Q: What surface does this two-helix minibinder cover on its target, the Neisseria dTTP/UTP pyrophosphatase?

Target sequence: MNTLYLGSNSPRRMQILTQLGYHVIKLPADIDEAVKVDETPACYVQRMAAEKNQTALALFLETNGAMPDFPLITADTCVVSDGIILGKPRSQAEAVKFLKLLSDTRHTVLTSVHIHYRGNAKNCLQTNHVAFKPLCSEEISAYVQSGEPMDKAGAYAVQGIGGIFIQSIEGSFSGIMGLPVYETVSMLQDLGYCSPLSALKP

Starting binder: NPPPESTPGALRAFLRESARKYMLVRRAMAKLVRDAARDGKDLEKAVNFALNVLEVERKYFERRLRKVLAAMQ

Computed backbone of the complex, before any changes:
């Protein structure tokens, strides 16, 4: 069983990695997630992934007295509309506002991944574009009442009920979910770690 | 971590453990940079990574020292 450390509280990232066949150990990586003055969405999401990795590593070292013996993965995802980061909605009213902003337009989903293994680090910024159909008030209200938007950046889940709003995507479905599998596995292999296919026998 | 008790013995123990944690991270980052230099790896990335981890640890150490001050009052 190939083991990974995950410095993320995201159930979706945990799910993606475990479905790939990795044994995943969650590490604390809590940081201040405030956006800095004049920080672009691309800089923000990359900084979040990097700071989570640095924090998880510092805490691991404090606890264990040694470097991690498995890759340490951190990530961050943001939804961007007209240059504005749409975080997790703080209320149902905010979820409605976000869905109205995304209605009948094309927006960007950015996911940054940072991996540290044996003193080496790799990172990537993966960019996606998502087109929403026009949304009517009744659809928005019903979706918000389902509860699905409330713990999701941009107030929707690509892999859930919110998928019915999506006319098209350009990029990585798993990247929109929160962890782009192609880029993640490629970086693990570049760092000398096993791919999911190494556990499969022909 | 909860703040330390305000007895002198508890404060000394908390400070000793705080110093030990700080030194572990410093030593690991120094080794990481030394190994990158020895092995011909991307030294600039290793140094920047180490500096960032050390900055996180410095903030933790400062917070622990502030908890000691708070417990003394």
């Amino acid at each position: 069983m190939n083991t990974l450390y995950l410095g993320s509280n995201s159930p979706r990232r945990m799910q993606i990695l475990t479905q790939l066949g990795y044994h995943v150990i969650k590490l604390p990586a809590d940081i201040d997630e405030a956006v800095k003055v004049d920080e672009t969405p691309a800089c923000y999401v990359q900084r979040m992934a990097a700071e989570k990795n640095q924090t998880a590593l510092a805490l691991f070292l404090e606890t264990n007295g040694a470097m991690p013996d498995f890759p340490l993965i951190t990530a961050d995802t943001c939804v961007v509309s007209d240059g504005i980061i749409l975080g997790k909605p703080r209320s149902q009213a905010e979820a409605v506002k976000f869905l109205k902003l995304l209605s009948d337009t094309r927006h960007t989903v950015l996911t940054s991944v940072h991996i540290h293994y044996r003193g080496n680090a790799k990172n990537c910024l993966q960019t996606n574009h998502v087109a929403f159909k026009p949304l009517c008030s009744e659809e928005i209200s019903a979706y918000v009442q389902s509860g699905e938007p409330m713990d999701k950046a941009g107030a929707y889940a690509v892999q859930g009920i919110g998928g019915i709003f999506i006319q098209s995507i350009e990029g990585s479905f798993s990247g929109i979910m929160g962890l782009p599998v192609y880029e993640t596995v490629s970086m693990l292999q570049d760092l000398g770690y096993c791919s999911p296919l190494s556990a499969l026998k022909p | 971590n909860p703040p330390p008790e305000s007895t002198p013995g508890a404060l000394r123990a908390f400070l000793r453990e705080s110093a030990r944690k700080y030194m572990l991270v410093r030593r690991a980052m120094a080794k990481l940079v030394r190994d990158a230099a020895r092995d011909g790896k991307d030294l600039e990335k290793a140094v920047n990574f180490a500096l960032n981890v050390l900055e996180v640890e410095r903030k933790y150490f400062e917070r622990r020292l502030r908890k000691v001050l708070a417990a003394m009052q």

A: It covers one face of a target helix, plus neighbouring loops and strands. The structures and binding outcomes here are all predictions, with no measurements behind them. Each mutant is made from the best design so far, the incumbent, and compared with it.

Q: Met29, in the binder's first helix, rests against target Met67. Would Met29 to Gly make a stronger or a weaker candidate for binding?

A: Weaker, by prediction, so Met stays. The mutant cannot be placed reliably on the target. Glycine removes a nonpolar side chain and tends to loosen helices, and either could matter.

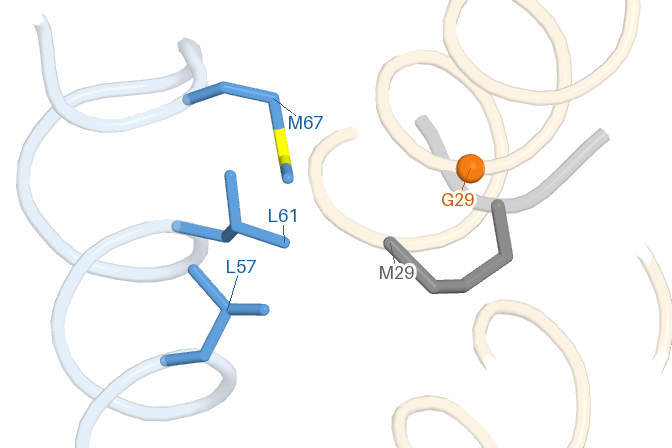
Met29 to Gly, with the old side chain in gray, the new residue in orange, and target Leu57, Leu61 and Met67 in blue. These views use one predicted model apiece and draw its polar contacts as dashes; the discussion ignores those that don't recur across predictions.

Q: Phe49, in the binder's second helix, touches target Leu57 and His116. What is the expected affinity change for Phe49 to Met?

A: An increase, making this the incumbent. Met keeps target His116 and trades Leu57 for Gly119 and Asn120. Binder Tyr60 gains a hydrogen bond to the backbone of target Asp30, while binder Val53 loses target Gln54. An aliphatic chain may fit here more easily than a broad ring.

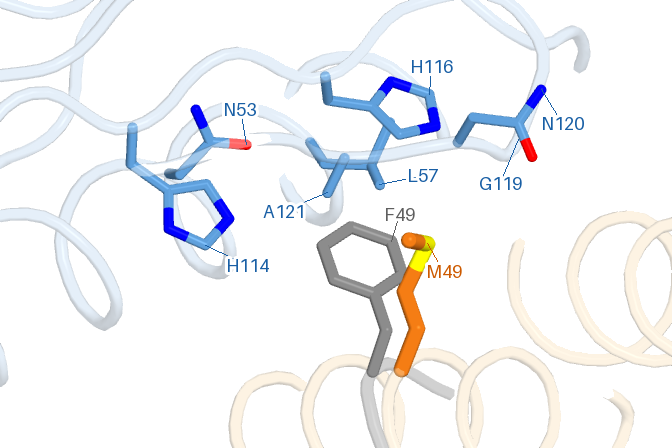
Phe49 to Met, with target Leu57, His116, Gly119 and Asn120.

Q: Binder Val56, in the second helix, meets target Gln54, Thr55 and Ala58. Does the design bind better with Val56 to Ala?

A: No, it is predicted to bind far worse, and Val stays. No dependable pose emerges. Perhaps this incumbent cannot spare the packing from valine's two methyl groups.

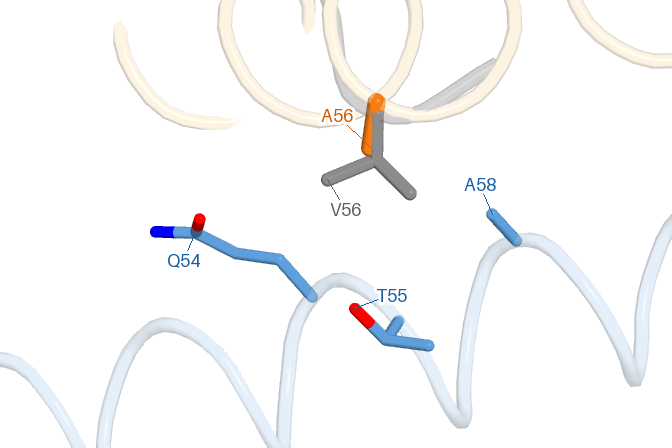
Val56 to Ala, laid onto the earlier design's pose, with target Gln54, Thr55 and Ala58.

Q: With the same contacts at stake, does Val56 to Pro leave binding intact?

A: No, it severely impairs predicted binding and is dropped. The binding geometry is uncertain, but proline lacks the backbone amide hydrogen that a helix uses, so it probably distorts this one.

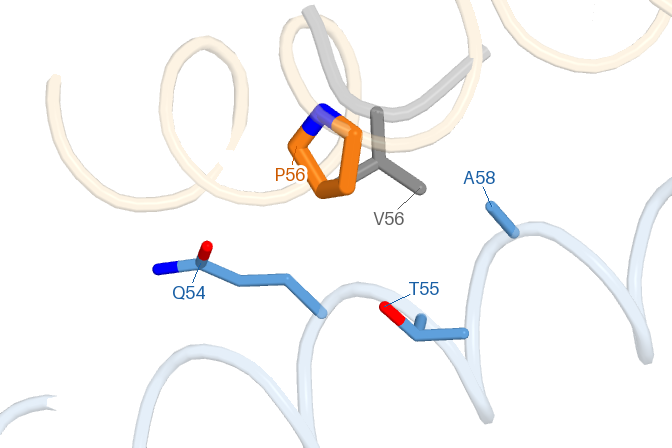
Val56 to Pro, laid onto the earlier design's pose, with target Gln54, Thr55 and Ala58.

Q: Further along that helix, binder Arg64 forms a salt bridge with target Glu62. Would Arg64 to Glu be a stronger or a weaker candidate?

A: Much weaker in the predictions, with no trustworthy pose, so Arg remains. Reversing the charge likely turns attraction to Glu62 into repulsion.

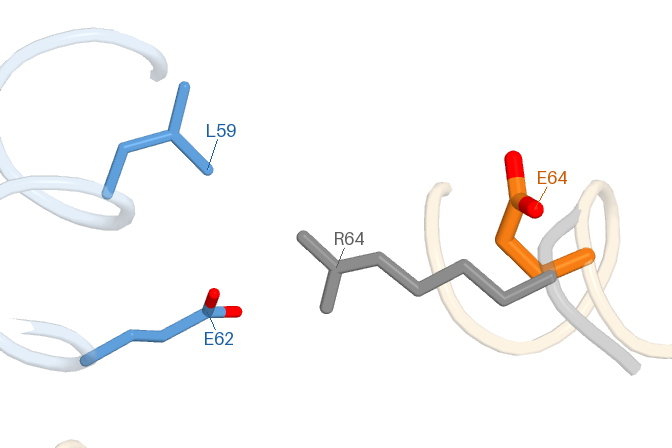
Arg64 to Glu, with target Leu59 and Glu62.

Q: Binder Val53, also in the second helix, sits against target Leu57 and Ala58. What affinity change is expected for Val53 to Gly?

A: A large decrease, so Val is kept. The mutant's placement is unresolved. Glycine presumably leaves this nonpolar patch uncovered and makes the helix less stable.

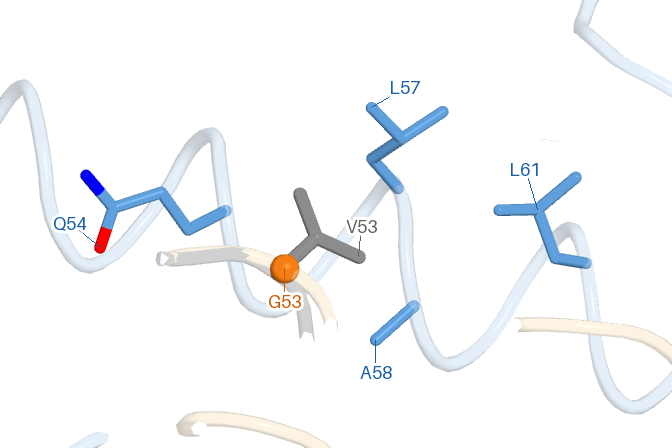
Val53 to Gly, laid onto the earlier design's pose, with target Gln54, Leu57, Ala58 and Leu61.

Q: Lys21, in the binder's first helix, lies against target Glu62. Is binding better with Lys21 to Tyr?

A: No, computed binding is far worse, and Lys stays. Without a reliable pose the reason is a guess, but a flexible, positive chain should suit an acidic neighbour better than a bulky neutral ring.

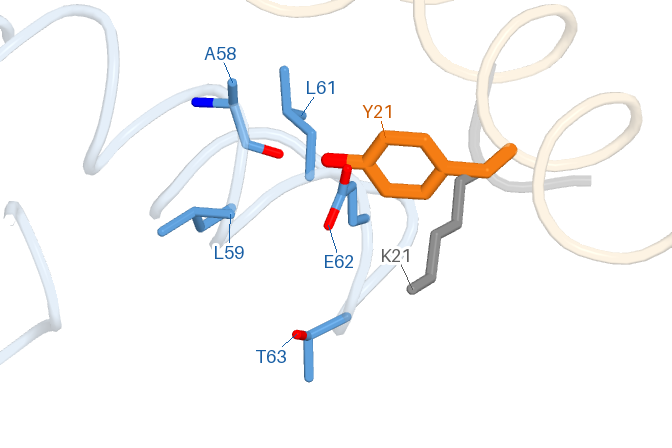
Lys21 to Tyr, laid onto the earlier design's pose, with target Leu61, Glu62 and Thr63.

Q: Binder Met29 still touches target Met67. Does Met29 to Leu leave binding intact?

A: Yes, and it improves predicted binding, so Leu joins the incumbent. It contacts target Leu61 instead. Binder Leu32 shifts from target Gly119 to Met67, and binder Met49 from target Asn120 to Leu57. Taken with the glycine result, this suggests the position needs nonpolar bulk, with leucine's branched shape fitting better than methionine's.

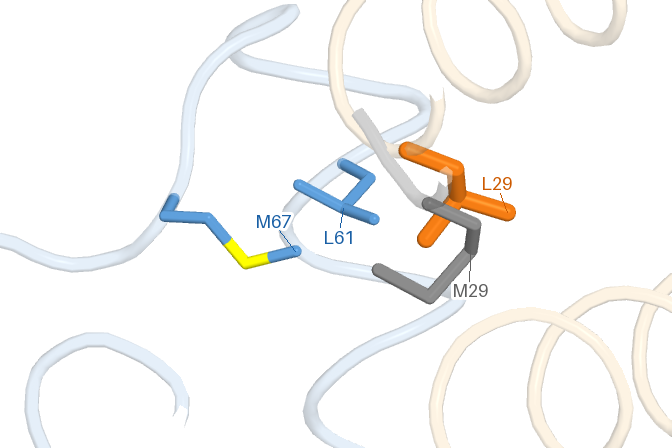
Met29 to Leu, with target Leu61 and Met67.

Q: Binder Met49 now meets target Leu57, His116 and Gly119. Would Met49 to Ile be stronger or weaker?

A: Neither; it is modelled as equivalent, and Met stays. Ile keeps target His116 and Gly119 and exchanges Leu57 for Asn120. Either aliphatic shape seems acceptable.

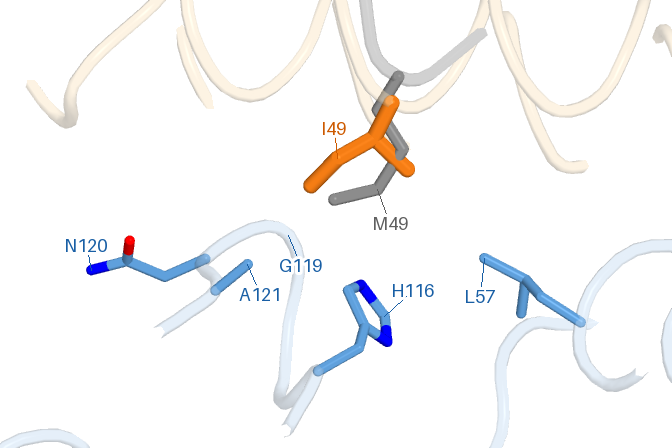
Met49 to Ile, with target Leu57, His116, Gly119 and Asn120.

Q: Glu57, in the binder's second helix, presses against target Glu62, bringing like charges close. What is the expected affinity change for Glu57 to Val?

A: A decrease, so Val is not adopted. It only grazes target Ala58 and Glu62. The lost packing apparently outweighs any relief from repulsion.

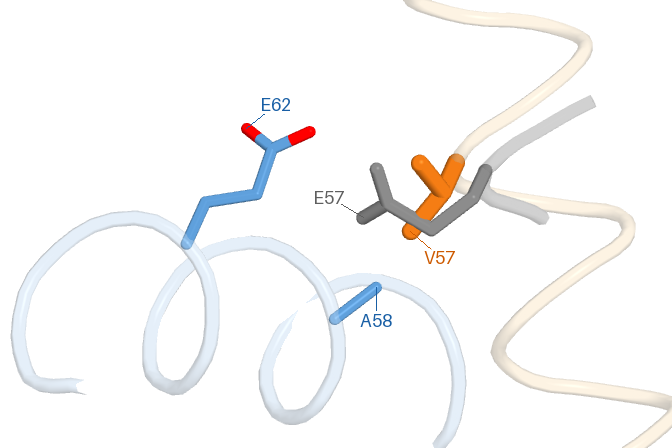
Glu57 to Val, with target Ala58 and Glu62.

Q: At that same contact with target Glu62, does Glu57 to Trp give better binding?

A: Yes, it is predicted to, and Trp is carried forward. It both lies against Glu62 and hydrogen-bonds to it. Binder Leu24 also reaches Glu62, while binder Met49 loses target Leu57. The indole plausibly ends the repulsion while supplying a broad surface and a hydrogen-bond donor.

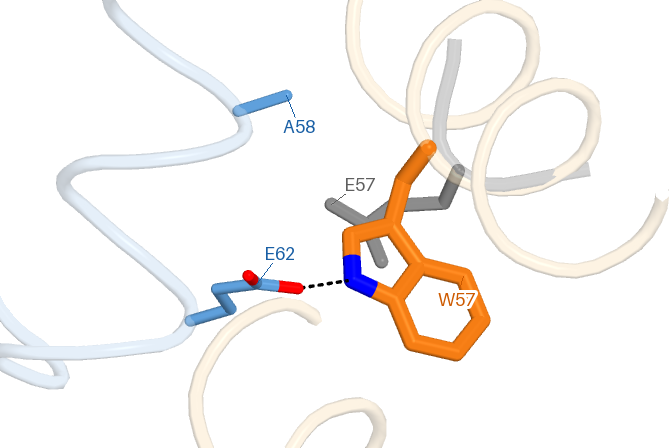
Glu57 to Trp, with target Ala58 and Glu62.

Q: Leu32, in the binder's first helix, touches target Met67. Does Leu32 to Phe leave binding intact?

A: Yes, predicted binding is essentially untouched, and Leu stays. Phe reaches target Met67 and Gly119. Binder Lys21 gains a salt bridge to target Glu62, and binder Ala28 meets target Gly65. However, binder Asn52 loses target Gln54, and binder Tyr60 its bond to target Asp30, so the changes may cancel.

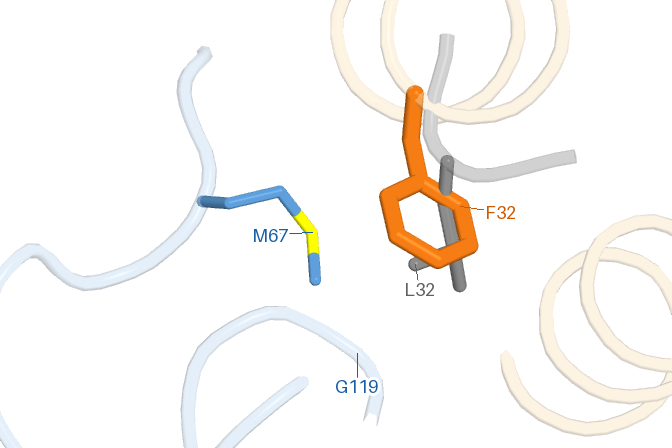
Leu32 to Phe, with target Met67 and Gly119.

Q: In the same helix, binder Leu24 contacts target Glu62 and Gly65. Would Leu24 to Arg be a stronger or a weaker candidate?

A: Neither, by prediction, so the incumbent stands. Arg keeps both contacts and hydrogen-bonds to the Glu62 backbone. That bond may only repay the cost of pulling water off a charged group.

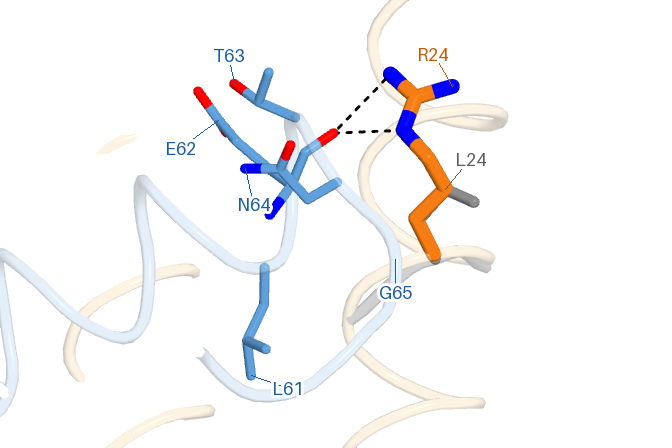
Leu24 to Arg, with target Leu61 through Gly65.

Q: Binder Trp57 has both packing and a hydrogen bond with target Glu62. What affinity change is expected for Trp57 to Lys?

A: A large decrease, so Trp stays. Lys does form a salt bridge with Glu62, and binder Met49 gains target Asn120. But binder Ala28 loses target Ala66, and binder Tyr60 loses target Thr55 and Asp30. Opposite charge seems a poor replacement for the ring's packing.

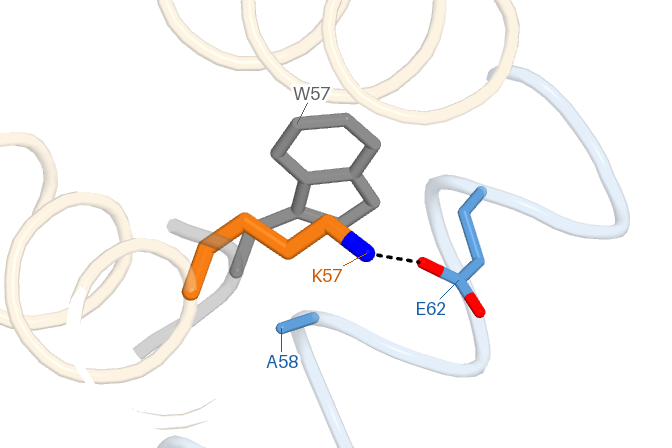
Trp57 to Lys, with target Ala58 and Glu62.

Q: Lys41, in the loop between the binder's helices, just brushes target Asn120. Is binding better with Lys41 to His?

A: No, it is computed to be about the same, and Lys remains. His makes no lasting target contact, though binder Lys21 gains a salt bridge to target Glu62. The position is probably too peripheral to matter much.

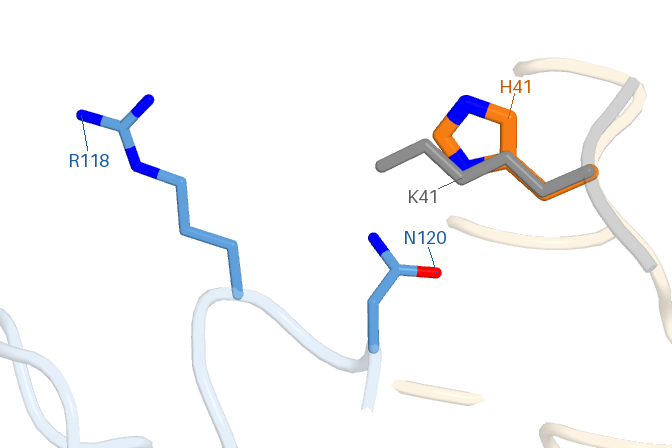
Lys41 to His, with target Arg118 and Asn120.

Q: In the present incumbent, binder Val56 touches target Gln54 and Thr55. Does Val56 to Ala leave binding intact here?

A: Yes, it improves predicted binding and becomes the incumbent. Ala keeps both contacts, and binder Trp57 gains target Ala58. Binder Arg63 replaces Tyr60 in bonding to the target's Asp30 backbone, while binder Ala28 loses target Ala66. This substitution fares far worse without Leu29 and Trp57; with them, a smaller side chain may let the helix settle differently.

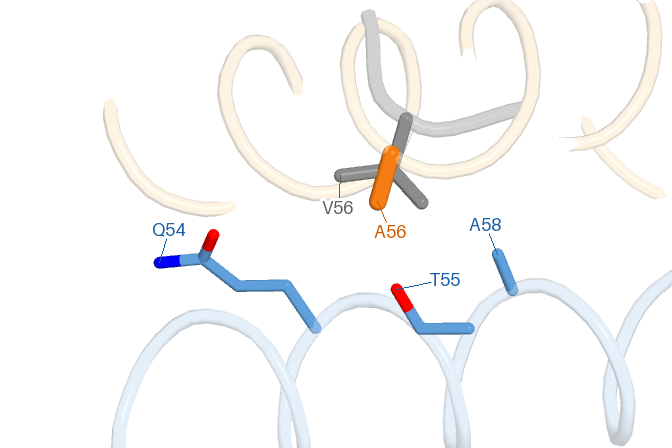
Val56 to Ala, with target Gln54, Thr55 and Ala58.

Q: Binder Leu32 still rests on target Met67. With Ala56 in place, would Leu32 to Phe be stronger or weaker?

A: Neither; it is again predicted to be equivalent, and Leu stays. Phe keeps target Met67 and adds Gly119, a contact that seems to contribute little.

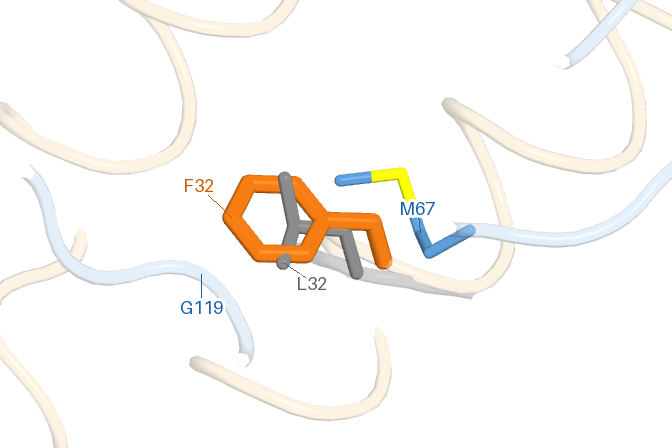
Leu32 to Phe, with target Met67 and Gly119.

Q: Which design is best overall?

A: The one carrying Met29 to Leu, Phe49 to Met, Val56 to Ala and Glu57 to Trp. It is predicted to bind far better than the start, with a confidently modelled interface.

Final binder: NPPPESTPGALRAFLRESARKYMLVRRALAKLVRDAARDGKDLEKAVNMALNVLEAWRKYFERRLRKVLAAMQ

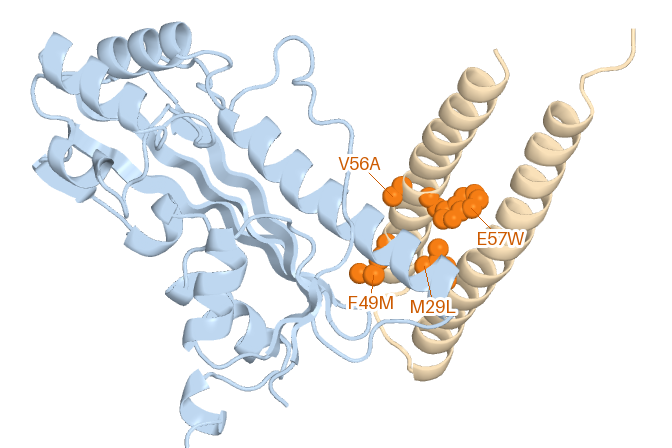
The final complex, with the target in pale blue, the binder in pale orange, and side chains that differ from the start as orange spheres.

Q: What does this target want from a binder?

A: The predictions favor surrounding target Glu62 with positive charges from binder Lys21 and Arg64, and a large hydrogen-bonding ring from Trp57. They also favor aliphatic packing: binder Leu29 on target Leu61, binder Val53 on target Leu57 and Ala58, and Met or Ile at binder position 49 by target His116. Ala at binder position 56 is favored only in the design that already has Leu29 and Trp57. Binder positions 24, 32 and 41 tolerate the alternatives tried.

In the binder, the predictions argue against Gly at 29 or 53, Pro at 56, Tyr at 21 and Glu at 64, and against settling for a small side chain or a positive charge alone at 57.